# Shaping a nanobody against a DUF4440 protein

The target is a DUF4440 domain-containing protein from Sphingomonadaceae: MKFPISGAAMALALAAAWLPACAAAQQPPQIGAVSAMPDELATFQAATSKLYAMKEKAFAQGDVDPIINRFYAANAISVGPEGKPYEGRAAYAENYSKIVQTYNVKVEPIHAYVNGNAGWEWANFRVAPKDAASTEKPFSFVILFLWAKVNGEWVCAGDSYVVGEFKND

The starting binder is a nanobody: QVQLQESGGGLVQPGGSLRLSCAASGFTSNMGFNRWYRQAPGEEREFVAFIIDFWGVTNYADSVKGRFTISRDNGKNTLYLQMNSLKPEDTAVYFCVAIGKYNTKSWGQGTQVTVSS

Predicted starting complex, target first:
């Protein structure tokens, strides 16, 4: 049974020689500190905000077509909290055609990142019954949207659904 | 025309359990079939539970949380409601519903659940 780690102890002794400067220099990098320009992020968020509004309107109108033909790429994949995948236009048409009849939705973006033709956005997804007389309560879950820019246009390459919500603190 | 048939109701003592089933036929792919309602004597129909497999979401009325479980067999177009720890206030006719375009609802005939000593 070996408890002292002689090689690691030698490395720690060398670290002690530079502790004040090395401790200050060992901050982890921030996402987006190097790769995202301010106007690139703002342009990305403006584009995704229009797509979120289109999806919200599609739900309000009970219209699946903008969702399956414009929001998602033809070969997009969505994955729920139990890991079951739904892939492609036919799966989206089947599932969205049912839920657009019942609910209004709101996308609340929280965190975004973009680099070139790829980006992601964490959001709260708010869901409420259309029927004002319904005794169903509104509910929420989290979506991680995966965005790709194809031929100059942003499309959702897929997303993941997470139980819970981002809380404002 | 969509057809909904509820089953599995009955008379049970307080604290007992029942499992309800709802079979759906004749509905189109754009109709929602994922929720239970109930109606107690002299009351309006009220929401009990829903399941949305695509989003991985279940939800329940506050009065049944922790006691009832909704589930679905996608291969058989059958919706289930497992009801545990039943109370006299759960006495009602239980309905499944199909929701079509413009939020139109099609109801089954219902199944009676009676919780009594």
């Amino acid at each position: 049974m070996k408890f002292p780690i002689s090689g690691a102890a030698m490395a720690l002794a060398l670290a002690a020689a530079w502790l004040p400067a090395c401790a200050a220099a060992q901050q982890p990098p921030q996402i987006g500190a190097v790769s995202a320009m301010p106007d690139e992020l703002a342009t990305f968020q403006a584009a995704t905000s229009k797509l979120y509004a289109m999806k919200e309107k599609a739900f309000a109108q009970g219209d699946v077509d903008p969702i399956i033909n414009r929001f998602y790429a033809a070969n997009a994949i969505s994955v729920g909290p139990e890991g079951k995948p739904y892939e492609g236009r036919a799966a989206y048409a089947e599932n969205y055609s049912k839920i657009v009849q019942t609910y209004n939705v709101k996308v609340e973006p929280i965190h975004a990142y973009v680099n070139g033709n790829a980006g992601w956005e964490w959001a709260n997804f708010r869901v409420a019954p259309k029927d004002a007389a319904s005794t169903e309560k509104p509910f929420s879950f989290v979506i991680l949207f995966l965005w790709a820019k194809v031929n100059g246009e942003w499309v959702c390459a897929g997303d993941s659904y997470v139980v819970g919500e981002f809380k404002n603190d | 025309q969509v057809q909904l048939q509820e089953s599995g109701g009955g008379l049970v003592q307080p604290g007992g359990s029942l499992r309800l089933s709802c079979a759906a036929s004749g509905f189109t792919s754009n109709m929602g079939f994922n929720r239970w309602y109930r109606q107690a004597p002299g009351e309006e129909r009220e929401f009990v539970a829903f399941i949305i497999d695509f989003w991985g979401v279940t939800n329940y009325a506050d009065s049944v949380k922790g006691r009832f479980t909704i589930s679905r067999d996608n291969g058989k177009n059958t919706l289930y409601l497992q009801m545990n720890s039943l109370k006299p206030e759960d006495t009602a006719v239980y309905f499944c519903v199909a929701i079509g375009k413009y939020n139109t609802k099609s109801w089954g005939q219902g199944t009676q659940v009676t919780v009594s000593s």

Numbering runs sequentially along each chain, without an antibody scheme. Every structure and binding effect here comes from prediction; none has been measured.

The target offers a hydrophobic patch built from helical F59, Y96 and I99 and strand residues Y103, F125, V127, F139, F141 and Y161, with loop residues E136 and K137 alongside. The nanobody sets CDR2 on this patch and CDR3 near target Q101. Each variant is made from, and compared with, the incumbent, the best design so far.

## 1. K101L/N103G

In CDR3, K101 packs against target Q101, while N103 grazes target Q101, T102 and D131. Scored against the target, the variant shows a predicted loss in affinity. Both replacements only brush Q101, so the loop may give up packing here without finding any in return.

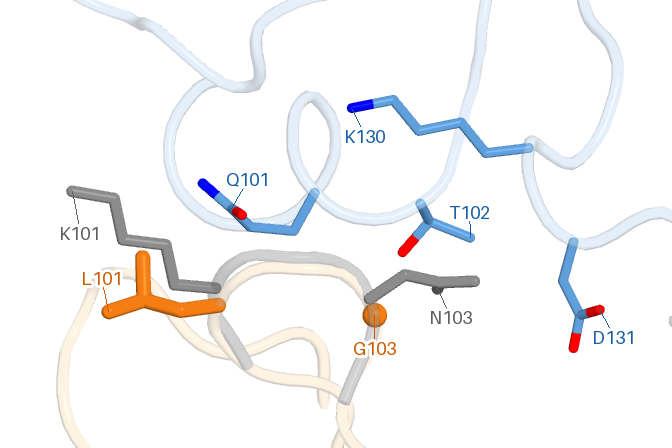
K101L/N103G near target Q101, T102 and D131, with old side chains gray, new ones orange and target residues blue. These views use one predicted model apiece and draw its polar contacts as dashes; the discussion ignores those that don't recur across predictions.

## 2. I99Q

Binder I99, in CDR3, lightly touches target Q101 and T102. The I99Q form is predicted to grip about as tightly, and the incumbent stays. The glutamine hydrogen-bonds to T102, perhaps only repaying the cost of shedding water.

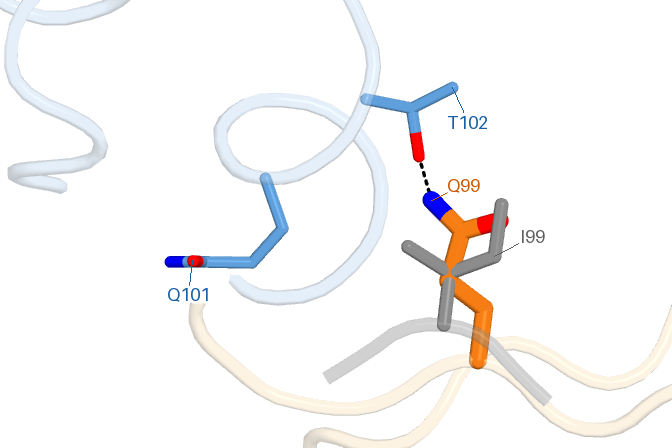
Binder I99Q beside target Q101 and T102.

## 3. N59I

CDR2's N59 makes glancing contact with target K137 and F139. Under N59I, the computed interaction is strongly disfavoured. No reliable pose emerges, so it is only a guess that a branched, nonpolar side chain suits this charged edge poorly.

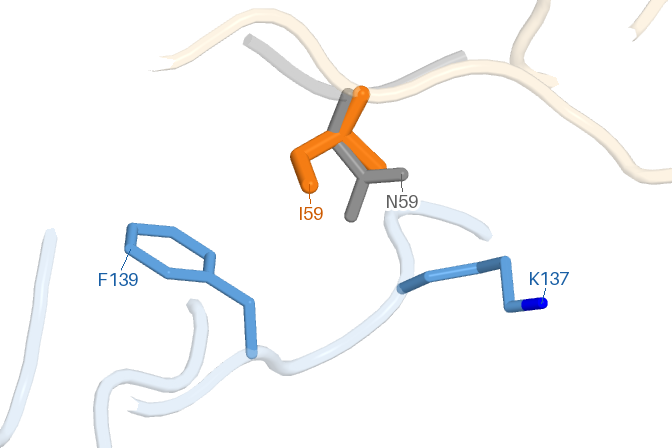
N59I with target K137 and F139.

## 4. N30D/D53E

CDR1's N30 skims target S97 and K98, and CDR2's D53 skims target Y86. With both changes, predicted binding appears enhanced, and this becomes the incumbent. D30 adds only a faint contact with target Q101, and E53 still just reaches Y86. Acids near target K98 and K84 could be useful, but these contacts do not explain the gain.

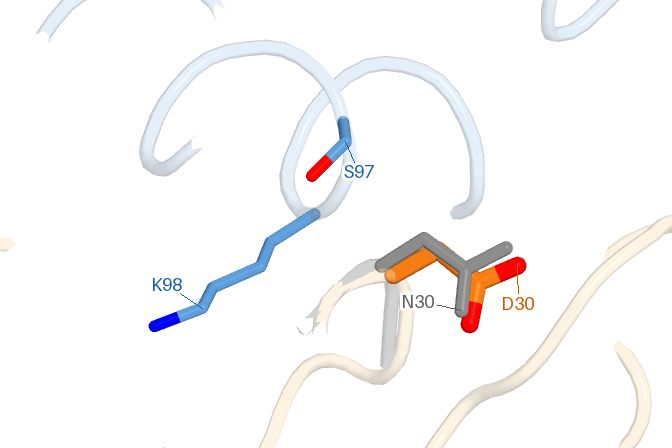
N30D near target S97 and K98.

## 5. D30N/K101P/K105E

Binder D30 grazes the target helix, K101 packs on target Q101, and CDR3's K105 forms a salt bridge with target D131. Together the changes reduce modelled binding. The bridge goes, P101 hardly meets Q101, and binder F54 leaves target Y92, although binder F50 gains target E136. These losses may add up, but none is isolated.

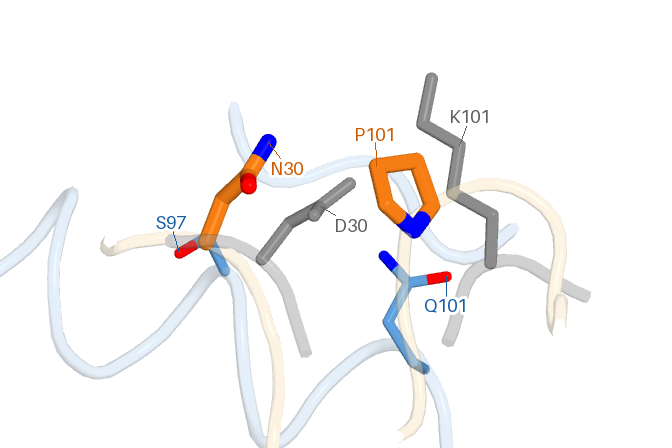
D30N and K101P with target S97 and Q101.

## 6. F54L/G56P/K105D

In CDR2, F54 nestles among target Y86, Y92, N95, Y96 and I99, and G56 brushes target P81; binder K105 pairs with target D131. The variant's affinity is estimated to be far below the incumbent's. The pose shifts: L54 keeps only Y86 and N95 while adding target Y161, P56 presses on target P81, F141, Y161 and V163, and the salt bridge disappears. Losing a ring while stiffening the turn may unseat CDR2.

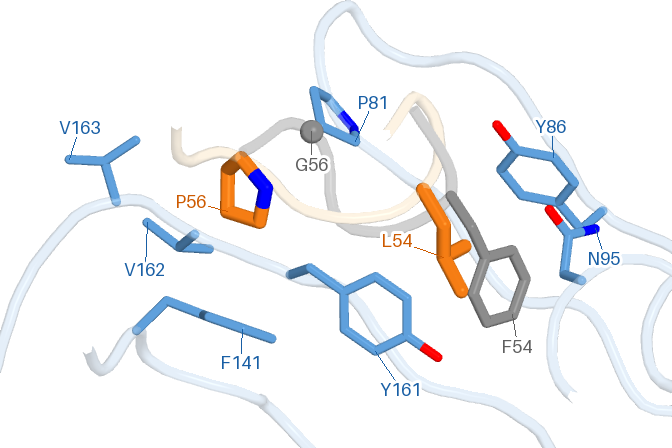
F54L and G56P among target P81, Y86, N95, F141, Y161 and V163.

## 7. I52F/W55Y

In CDR2, I52 rests on target Y103, and W55 fills the patch of target F59, I99, F125, V127, F139, F141 and Y161. The prediction is a large loss in affinity, with no trustworthy pose. Tyrosine may underfill that hollow and bury a hydroxyl, or phenylalanine may crowd its rim.

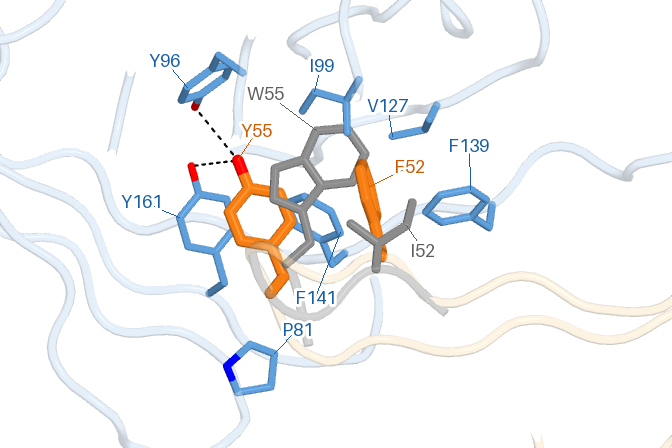
I52F and W55Y with target Y96, I99, V127, F139, F141 and Y161.

## 8. N34A/K101L

CDR1's N34 has no lasting target contact; binder K101 lies against target Q101. This form is predicted to grip more tightly and takes over as incumbent. A34 still makes no contact, L101 moves toward target S97 and K98, and binder F33 now packs on target K98 and I99. That packing may outweigh the loss of two hydrogen bonds and the bridge to target D131. K101L also featured in variant 1, so context evidently matters.

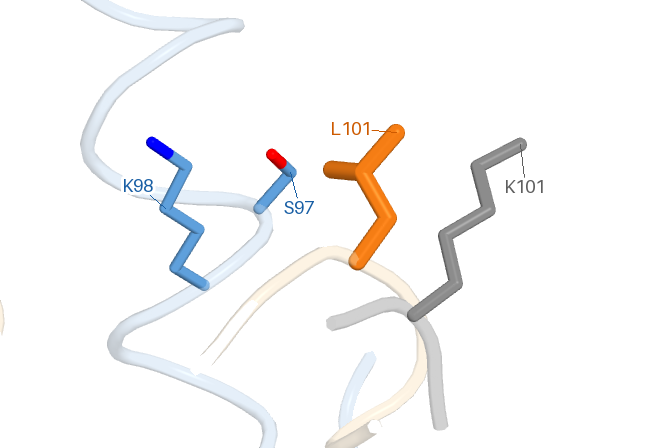
K101L near target S97 and K98, with the old binder laid onto the new pose.

## 9. F50W/N103K

CDR2's F50 lies on target F139, and binder N103 now packs on target Q101. Under this variant, the modelled interaction is disfavoured. W50 keeps F139 and adds packing and a hydrogen bond to target E136, while K103 stays on Q101. The contacts do not account for the decline, though extra bulk could be responsible.

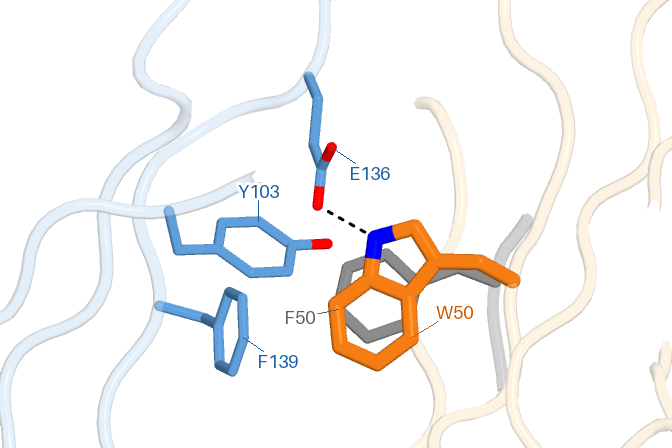
F50W with target Y103, E136 and F139.

## 10. G56R

Binder G56 just reaches target P81. With arginine there, predicted binding appears greatly diminished. R56 packs on target P81 and E82, but binder E53 loses a salt bridge to target K84 and binder N103 leaves target Q101. The turn probably needs glycine's small size or backbone freedom, consistent with the proline in variant 6.

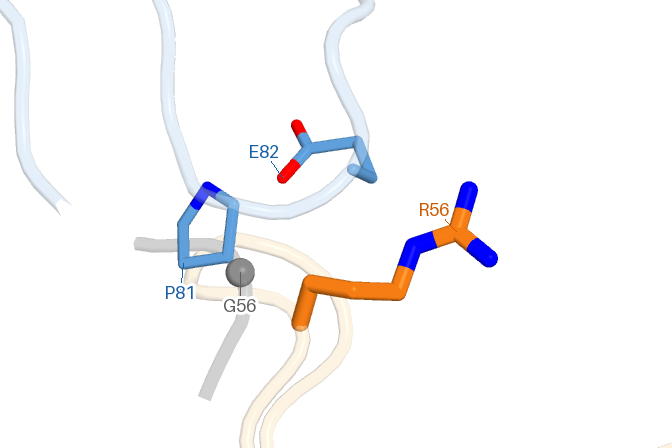
G56R beside target P81 and E82.

## 11. D30S/Y102S

Binder D30 now bridges to target K98 but also sits near the like charge of target E94; CDR3's Y102 grazes target Q101. The pair barely alters computed binding and is not kept. S30 merely brushes K98, and S102 has no stable contact. Removing an attraction and a repulsion together may roughly cancel.

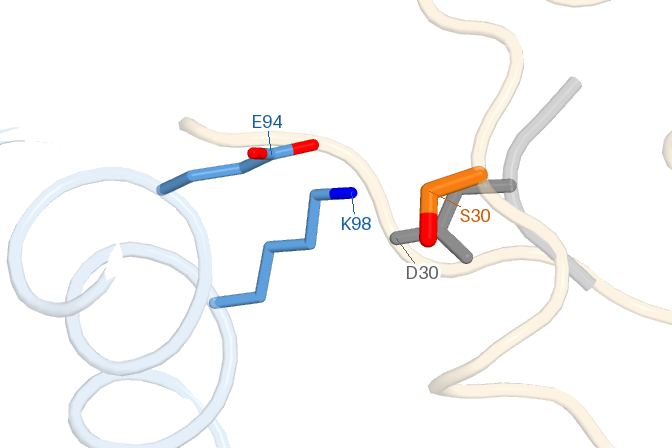
D30S with target E94 and K98.

## 12. Y102A

Binder Y102 has only its light contact with target Q101. Affinity is estimated to be close to the incumbent's, which stays. Alanine loses the contact, suggesting that the ring contributes little in this pose.

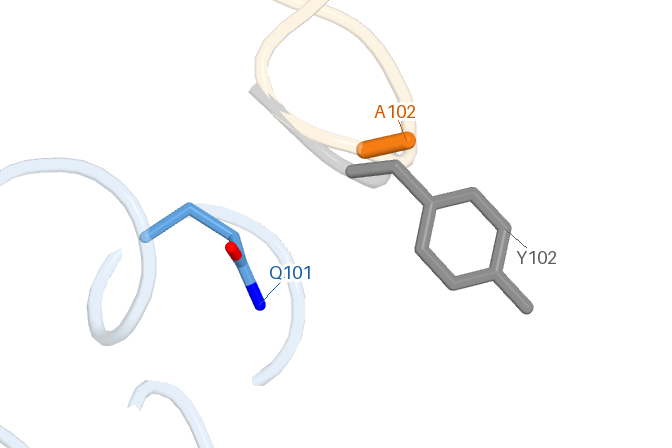
Y102A near target Q101.

## 13. S29F/I52V/N103G

CDR1's S29 makes no consistent contact, while binder I52 and N103 pack on target Y103 and Q101, respectively. The prediction is a gain in affinity, and all three carry forward. F29 stays clear of the target and G103 only skims Q101. However, V52 meets both target I99 and Y103, binder W55 gains Y103, and framework Y37 regains a hydrogen bond to target E136. The smaller valine may let CDR2 settle closer, though the credit cannot be divided.

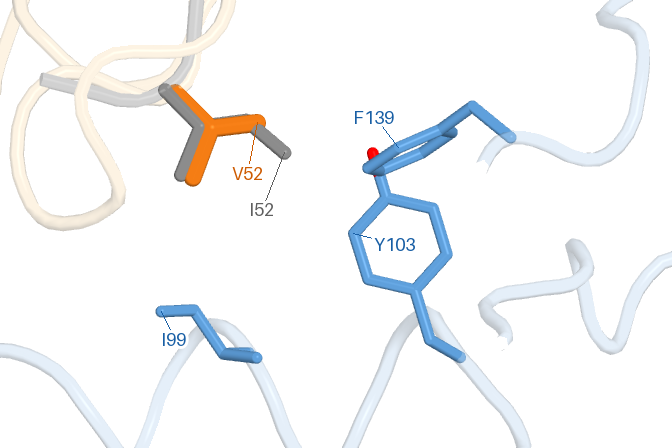
I52V among target I99, Y103 and F139.

## 14. F54L/G100Y

Binder F54 sits among target Y86, Y92, N95, Y96 and I99, and CDR3's G100 brushes target K98. This form is expected to grip far less tightly and yields no dependable pose. Both variants containing F54L fare badly, which suggests the ring matters, but tyrosine could also crowd the helix.

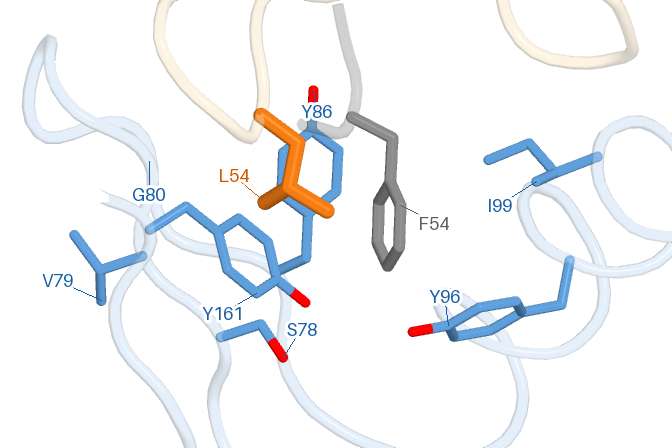
F54L with target Y86, Y96, I99 and Y161, the variant laid onto the earlier design's pose.

## 15. F50T

Binder F50 packs on target E136 and F139. Under F50T, the predicted interaction is favoured, and the change is kept. Threonine only grazes target Y103 and E136, and binder R35, Y37 and F47 each give up a contact. Binder N59, however, now packs on F139 and hydrogen-bonds to E136 and the backbone of target K137. Removing the ring seems to make room for it, which fits the results with both F50W and N59I.

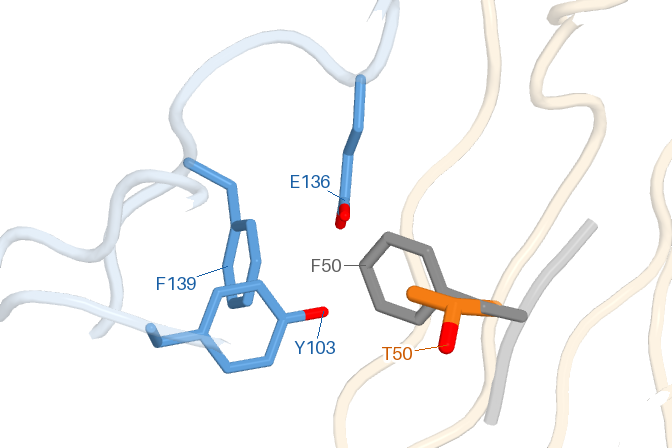
F50T with target Y103, E136 and F139.

## The resulting design

The best design carries S29F/N30D/N34A/F50T/I52V/D53E/K101L/N103G and is predicted to bind far better than the starting one, with a confidently modelled interface: QVQLQESGGGLVQPGGSLRLSCAASGFTFDMGFARWYRQAPGEEREFVATIVEFWGVTNYADSVKGRFTISRDNGKNTLYLQMNSLKPEDTAVYFCVAIGLYGTKSWGQGTQVTVSS

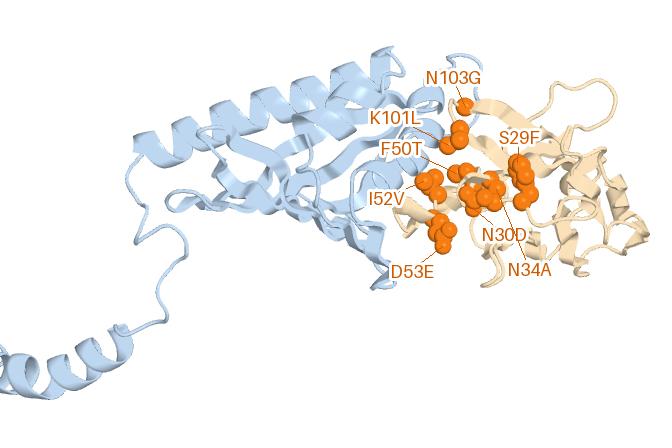
The final complex, with target pale blue, binder pale orange and side chains that differ from the start as orange spheres.

## What this target wants

The predictions favour an aromatic CDR2 tip, with binder W55 in the hydrophobic hollow, F54 against target Y86, Y92, N95 and Y96, and V57 on target F139 and F141. Around it they prefer small binder residues: threonine at 50, glycine at 56 and, less certainly, valine at 52, with polar N59 free to reach the target's E136–K137 loop.

Binder F33 packs on the target helix, and the CDR3 backbone at 102 and 103 hydrogen-bonds to target S97. At the rim, binder R35, E53 and D62 pair with target E136, K84 and K137, though these bridges are not tested alone. Binder positions 30, 99 and 102 seem tolerant.

The models argue against arginine at binder 56 and isoleucine at 59 and, from combined changes only, against shrinking F54 or W55 or enlarging positions 50 and 52.